Designing an antibody Fv against a phage tail protein

The target is a phage tail protein, or possibly one domain of it: MKAKVRSILQTHLSKLGEFNTAWEGIKNPFTLPYQTVWLTVSTTKTGAISSKPHAEESGFMQVTLYYPAGNGTQEIEERASQLQKHFYGQSFIKENVQVVIHSPPVIGGIFLNDDKLALPITINYSAYEL

The starting design is an antibody Fv: VH: EVQLVQSGAEVKKPGESLKISCKGSGYTFIRYYVGWVRQMPGKGLEWMGMILPHVSDIYYSEKFKVQVTISADKSISTAYLQWSSLKASDTAMYYCARDDKSDGKAMDYWGQGTLVTVSS VL: DIVMTQTPLSLSVTPGQPASISCRSSQSLLYSYPNTGLHWYLQKPGQSPQLLIYEVSNRFSGVPDRFSGSGSGTDFTLKISRVEAEDVGVYYCMQELGPLYTFGQGTKVEIK

Backbone model:
């Protein structure tokens, strides 16, 4: 379940275009701007639609944007808005797994992290076996 | 062959309740959203909302959000559109349509329509 | 709500001549990248609507190649290179920027 969810969501993020990315477990880039990507499973369930068990999972993909401090907030906010629209209301299928993004991704507050602006975006998902 | 078959025409009075149906066949019903579209006499198409039957993931147009209830029974591959209290202004043709969101084909196959007439 | 505006609202075409229908959205549809959620439907007289073009320019199964779609951002066009009698009906554009869809007003196409 989680590996298919990761593949779906990370692939869809990449379709937005080239962007400097630290994937989960990979070192952060040296140059700004960049994004970090983490996937967290919040709940798992087993249901039965027929004689076979069906897995259900919910969680979120955390995308944190990092931009140079001192250039204002327009660029980081524009990318956050693009990410929100890119994921909201989407439905994905890979093999026997469907993933849905029912709610708009949550855009957090900008904060300073060292010499960078940081902006967390939480993309809540639900995943189901078909 | 993909088919959506809707329940028959309805003649109702104001204040009555109504539930119309849309049965999907020839495809994996729970994989796709089912959308509802209103067409008032002599007017254009109005999107009302949609449901993913597998998990009851529902979206409503703001205009229709408090006017109708969208639901599904995945065990019989059927989606529903329901009014608790009909008005004469609800007189319209109502279509259901399959929505292949994962493949970018919004409302690719349509039901035959259900004519709802609400009059005193 | 995103408002979709079609022009013209009515069109009479001599058989075999081209037709063009414009659709404009009240806000950009670019944020549905890589695929812009702009779709075209035809409702023939007495029939249910049918999908013609999905995601700006992709013809749905069974749709003749005389139908083509183009555009980006806020401005989109459906073209029929040679109108035939079977093309009579009302054409609708529809936006899918997010999960809340809206249709244009429709363009009635008739044969002279």
């Amino acid at each position: 379940m989680k590996a298919k969810v990761r593949s779906i969501l990370q692939t869809h993020l990449s379709k937005l275009g080239e962007f400097n990315t630290a994937w989960e477990g990979i070192k952060n880039p040296f140059t700004l701007p960049y994004q970090t990507v983490w996937l967290t499973v919040s709940t798992t369930k087993t249901g039965a639609i027929s004689s076979k068990p069906h897995a259900e999972e919910s969680g979120f993909m955390q995308v944190t944007l990092y931009y140079p401090a001192g250039n204002g907030t327009q660029e980081i906010e524009e990318r956050a808005s693009q990410l929100q629209k890119h994921f909201y209301g989407q439905s994905f299928i890979k093999e026997n797994v469907q993933v849905v993004i029912h709610s708009p991704p949550v855009i957090g507050g900008i904060f300073l992290n060292d010499d960078k602006l940081a902006l967390p975006i939480t993309i809540n998902y639900s995943a189901y076996e078909l | 062959e993909v088919q959506l078959v809707q329940s028959g025409a309805e003649v109702k009075k104001p204040g009555e309740s109504l539930k119309i149906s849309c049965k999907g066949s020839g495809y994996t019903f729970i994989r796709y959203y089912v959308g509802w579209v209103r067409q008032m006499p002599g007017k254009g198409l109005e999107w009302m909302g949609m449901i993913l039957p597998h998990v009851s993931d529902i979206y409503y147009s703001e205009k229709f959000k408090v006017q109708v209830t969208i639901s599904a029974d995945k065990s019989i591959s059927t989606a529903y559109l329901q009014w608790s209290s009909l008005k004469a202004s609800d007189t319209a043709m109502y279509y259901c349509a399959r929505d292949d969101k994962s493949d970018g084909k919004a409302m690719d196959y349509w039901g035959q329509g259900t004519l709802v007439t609400v009059s005193s | 709500d995103i408002v979709m505006t079609q022009t013209p609202l009515s069109l009479s075409v001599t058989p075999g001549q081209p037709a063009s229908i414009s659709c404009r959205s009240s806000q950009s549809l670019l944020y549905s990248y890589p695929n812009t959620g702009l779709h075209w439907y035809l409702q023939k007289p007495g029939q249910s609507p049918q999908l013609l073009i999905y995601e700006v320019s992709n013809r749905f199964s069974g749709v003749p190649d005389r139908f083509s779609g183009s555009g980006s951002g806020t401005d989109f066009t459906l073209k029929i290179s040679r109108v035939e009698a079977e093309d009579v009906g009302v054409y609708y554009c529809m936006q899918e920027l997010g999960p809340l869809y809206t249709f244009g007003q429709g363009t009635k196409v008739e044969i002279k």

All structures and changes in binding described here come from computation, not measurement. H: and L: mark the binder's heavy and light chains, target residues have no prefix, and numbering runs sequentially along each chain. Each design modifies the template, meaning the best design so far.

The heavy chain lies across the target's strands and adjoining loops. H:R31 rests on I93, H:Y33 on S91 and H:L52 on Q98, while H:D57 and H:Y59 hydrogen-bond to H102. The light chain reaches the helices, with CDR-L1 touching K15, L16, Q82 and K85.

Design 1. H:I30A shortens a CDR-H1 residue that only grazes Q98 and L130. Predicted affinity falls, and the starting design remains the template. Alanine makes no lasting contact, so the isoleucine may contribute a little packing or help shape the loop.

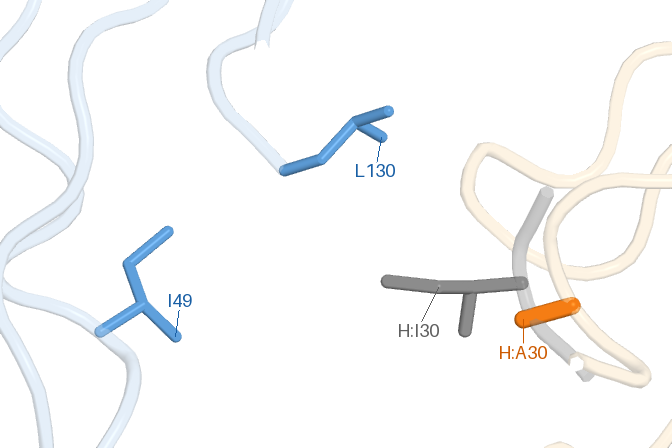
H:I30A near I49 and L130, with the old side chain gray, the new one orange and target residues blue. The close-ups each come from a single predicted structure, whose polar contacts are dashed; a bond that most other predictions lack is treated as absent in the text.

Design 2. H:I30A is paired with H:H54L in CDR-H2, where histidine lies against Y128 and hydrogen-bonds to the E129 backbone. The pair is expected to help, and both replacements enter the template. Leucine contacts Y128 and L130, alanine still has no partner, and H:R31 gains hydrogen bonds to Q98 and the backbones of E95 and V97. Since H:I30A alone is unfavorable, the gain probably comes from leucine suiting this nonpolar patch.

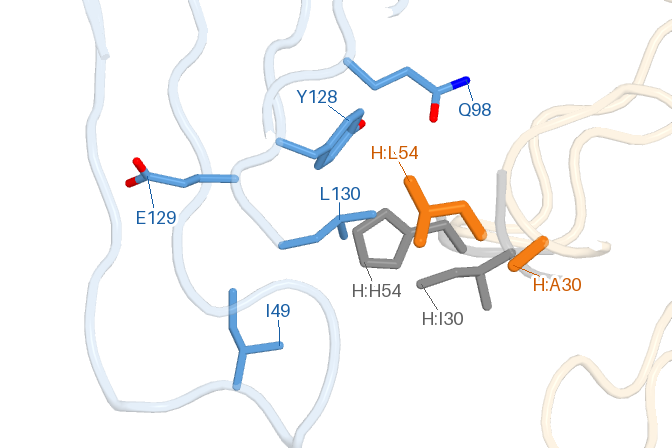
H:H54L and H:I30A with Q98, Y128, E129 and L130.

Design 3. L:L97T puts a small polar residue in CDR-L3, where leucine leans on the helix residue K85. Predicted affinity holds about level, and the template stays. Threonine hardly reaches K85, and the L:Y33 backbone loses its hydrogen bond to H86, suggesting that neither contact contributes much.

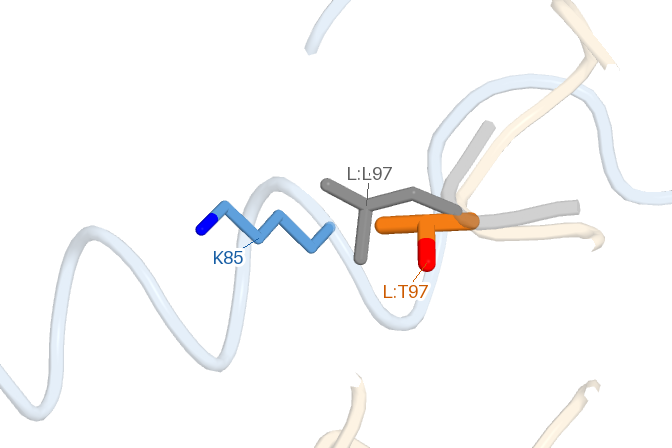
L:L97T beside K85.

Design 4. H:Y59D and H:S102D introduce two acids. The CDR-H2 tyrosine sits against Y88 and H102, hydrogen-bonding to the H102 side chain and the I101 and H102 backbones; the CDR-H3 serine bonds to the I93 backbone. Predicted affinity falls sharply, and neither replacement is kept. The binder cannot be placed reliably, so its new contacts are unknown. Losing the ring or burying charge could be costly, but the two replacements cannot be judged separately.

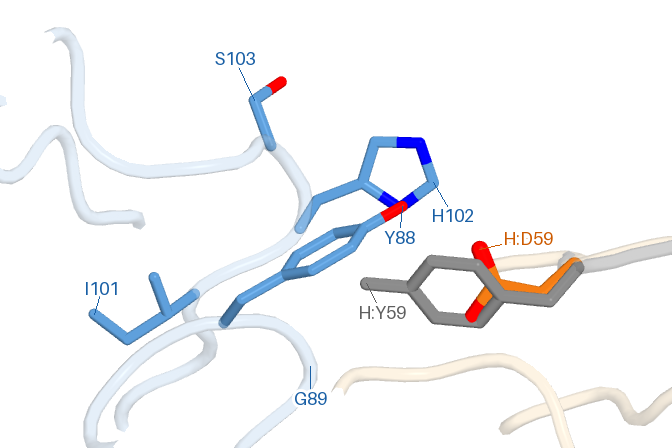
H:Y59D laid onto the template's pose, near Y88, I101 and H102.

Design 5. L:P34Q replaces a CDR-L1 proline that touches K15 and H86. Little change in binding is expected, so the template keeps proline. Glutamine finds no stable partner, and the contacts of L:Y31 with Q82 and L:Y33 with H86 disappear. This part of the interface seems tolerant.

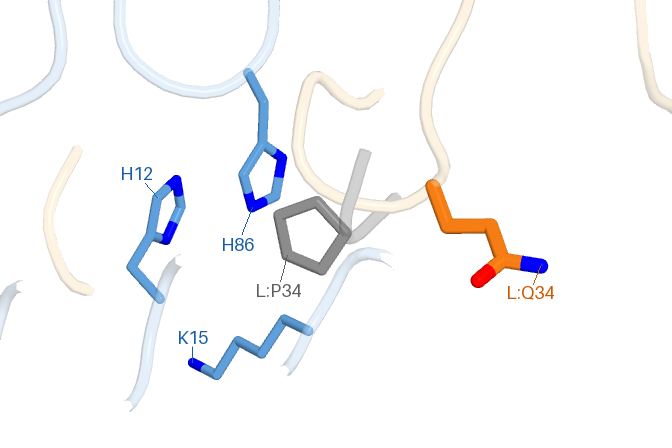
L:P34Q with H12, K15 and H86.

Design 6. H:Y59Q changes the tyrosine that engages Y88, I101 and H102, while L:P99D changes a CDR-L3 proline resting on Y88 and G89. Together they are expected to hurt badly, and the template stands. No trustworthy pose emerges. Both swap a ring beside Y88 for a polar group, which may undo the packing there, though neither is tested alone.

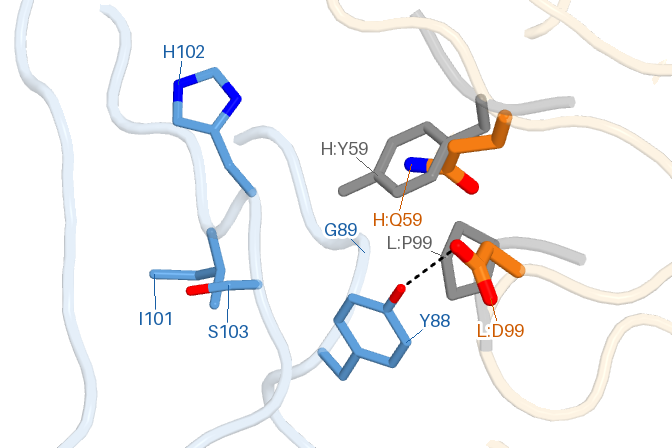
H:Y59Q and L:P99D around Y88, G89, I101 and H102.

Design 7. L:Y31S removes a CDR-L1 ring that lies along Q82 and K85. Predicted binding is essentially unchanged, and the replacement is not carried forward. Serine retains contact only with K85, and L:Y33 again loses its bond to H86. The ring appears dispensable.

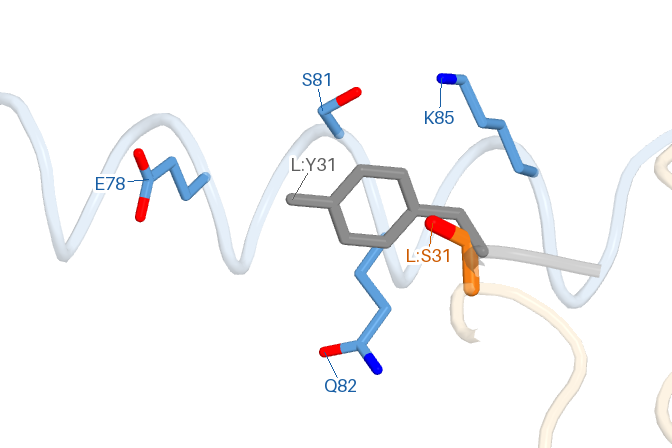
L:Y31S facing E78, S81, Q82 and K85.

Design 8. L:L97E places an acid where leucine meets K85. Predicted affinity rises, making this the template. Glutamate preserves the packing and adds a salt bridge to K85, the likely source of the gain. The heavy chain also adjusts: among other changes, H:L52 meets V100, H:L54 meets Q98, and H:Y33 takes over from H:K101 in hydrogen-bonding to the G89 backbone.

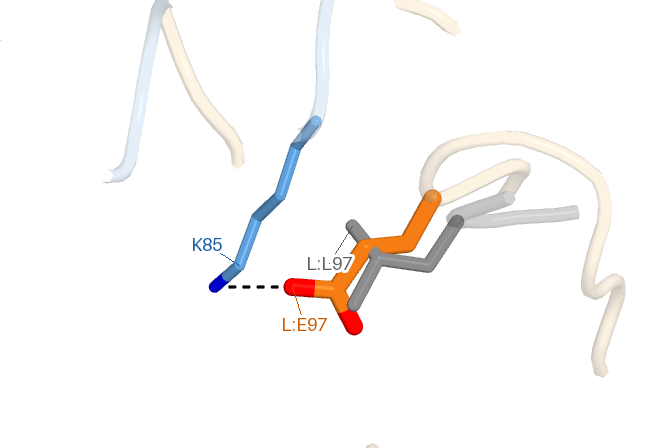
L:L97E beside K85.

Design 9. H:K101S shortens a CDR-H3 lysine that lies against the strand residue Q90. Predicted affinity drops steeply, so lysine stays. Serine only brushes Q90 and S91, H:R31 loses its bonds to E95 and V97, and H:S102 trades its backbone-to-backbone bond with S91 for another hydrogen bond. The lysine's length or charge may steady the loops across these strands.

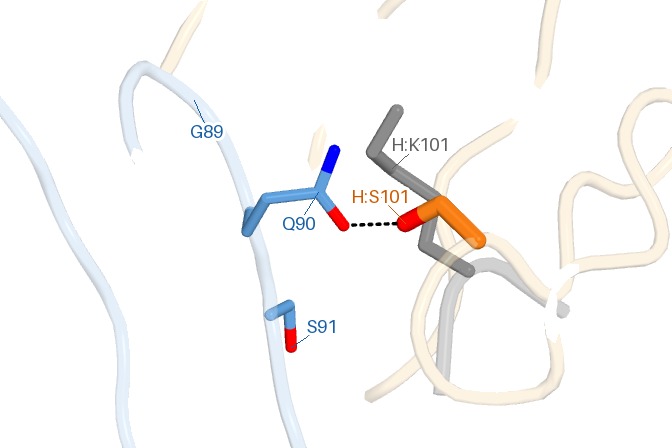
H:K101S with G89, Q90 and S91.

Design 10. H:K101R exchanges the same lysine on Q90 for arginine. This is expected to make little difference, and the template is unchanged. Arginine touches Q90 and S91 as lightly as serine does, so direct contacts do not explain their different outcomes. A long, positive side chain may be what matters.

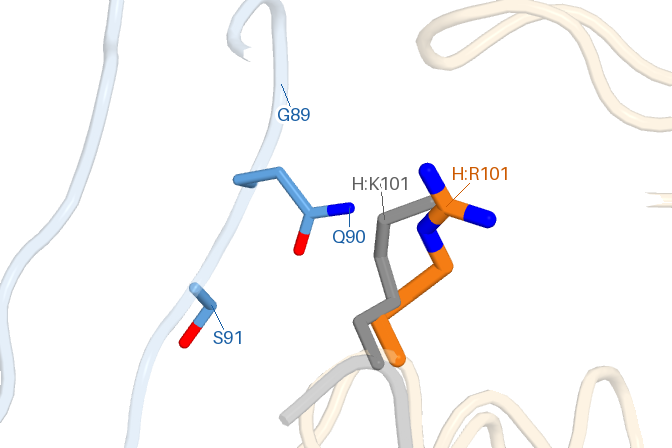
H:K101R with G89, Q90 and S91.

Design 11. L:E97D takes one methylene out of the acid that lies against K85 and pairs with its charge. The replacement is expected to help and joins the template. Aspartate keeps the salt bridge without the packing, and G89 now touches H:Y59 instead of L:P99. A shorter side chain may give up less flexibility to form the same bridge.

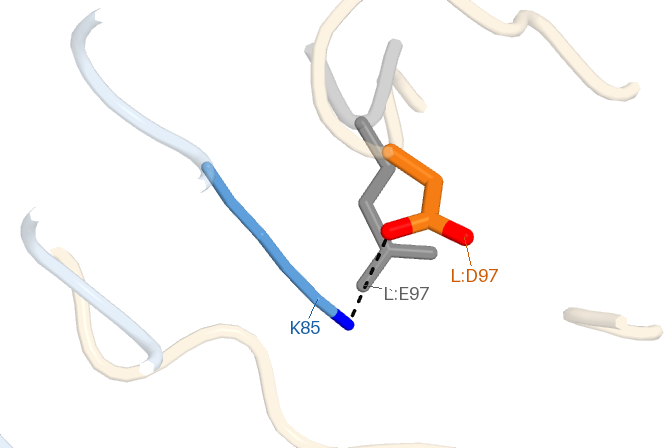
L:E97D beside K85.

Design 12. L:D97Y puts an aromatic ring in place of the aspartate bridging to K85. Predicted affinity falls, and aspartate is retained. Tyrosine rests against K85 and hydrogen-bonds to it, but the heavy-chain contacts gained in design 8 vanish. A neutral hydrogen bond apparently cannot match the charge pair.

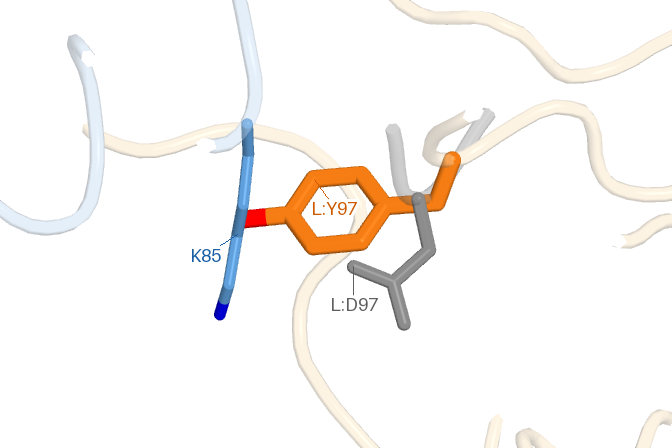
L:D97Y beside K85.

Design 13. L:D97Q offers an amide instead of the acid paired with K85. It too is expected to hurt, leaving the template as it is. Glutamine touches K85 without a salt bridge. Since it resembles glutamate in shape, this again points to charge as the useful feature.

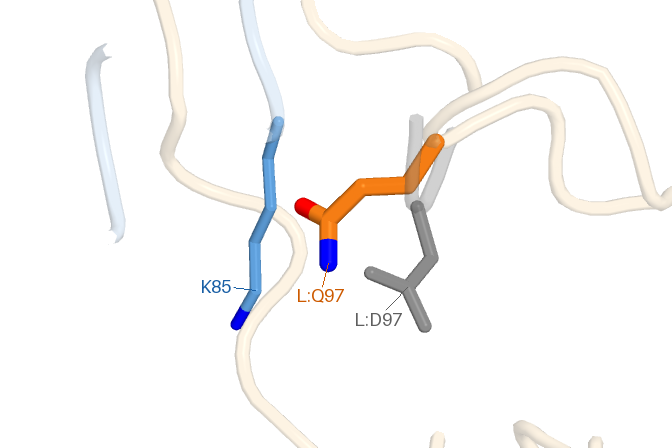
L:D97Q beside K85.

Design 14. L:Y31M replaces a tyrosine that now only skims Q82, and L:G98E replaces a CDR-L3 glycine in faint contact with K85 and Y88. Predicted affinity falls a long way, and neither is kept. Methionine has no persistent contact, glutamate lies against K85, and the contacts of H:Y59 with G89 and H:S102 with F92 are lost. The earlier tolerance of L:Y31S casts suspicion on losing glycine, which the loop may need for space or shape, but neither replacement is isolated.

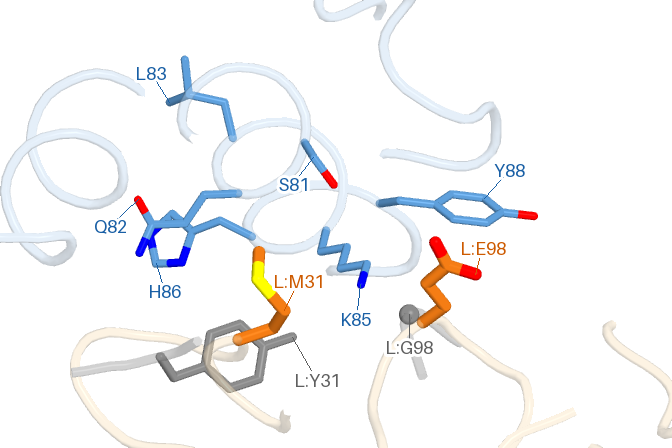
L:Y31M and L:G98E near Q82, K85 and Y88, with the old binder laid onto the new pose.

The best overall is design 11, which carries H:I30A, H:H54L and L:L97D. It has a confidently modelled interface and is predicted to bind far better than the start.

Its sequence is: VH: EVQLVQSGAEVKKPGESLKISCKGSGYTFARYYVGWVRQMPGKGLEWMGMILPLVSDIYYSEKFKVQVTISADKSISTAYLQWSSLKASDTAMYYCARDDKSDGKAMDYWGQGTLVTVSS VL: DIVMTQTPLSLSVTPGQPASISCRSSQSLLYSYPNTGLHWYLQKPGQSPQLLIYEVSNRFSGVPDRFSGSGSGTDFTLKISRVEAEDVGVYYCMQEDGPLYTFGQGTKVEIK

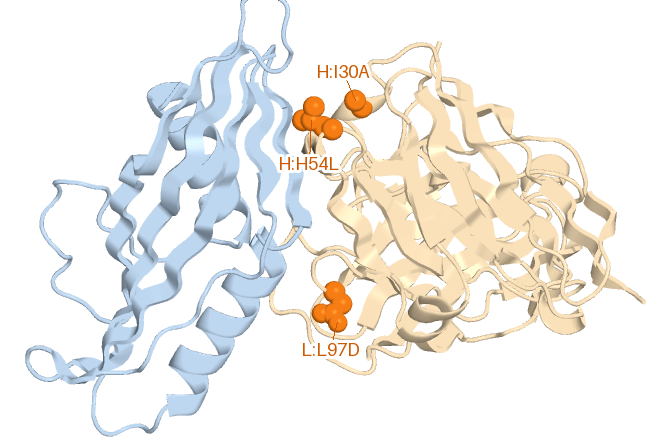
The final complex, with the target pale blue, the binder pale orange and side chains that differ from the start as orange spheres.

Against this target, the predictions favor an acid at L:97 to pair with K85, preferably aspartate, and a long, positive side chain at H:101 near Q90. They also favor nonpolar leucine at H:54 beside L130, tested only alongside H:I30A. In the modelled interface, H:R31 and H:S102 hydrogen-bond along the stretch from S91 to Q98, while the rings of H:Y59 and L:P99 cover Y88.

L:Y31 and L:P34 tolerate the single replacements tried. The predictions argue against neutral residues at L:97, serine at H:101 and H:I30A on its own. They also suggest preserving H:Y59, H:S102, L:G98 and L:P99, although that evidence comes only from paired replacements, each pair adding at least one acid. Negative charge is favored where it forms a salt bridge with K85, and should not be assumed to help elsewhere.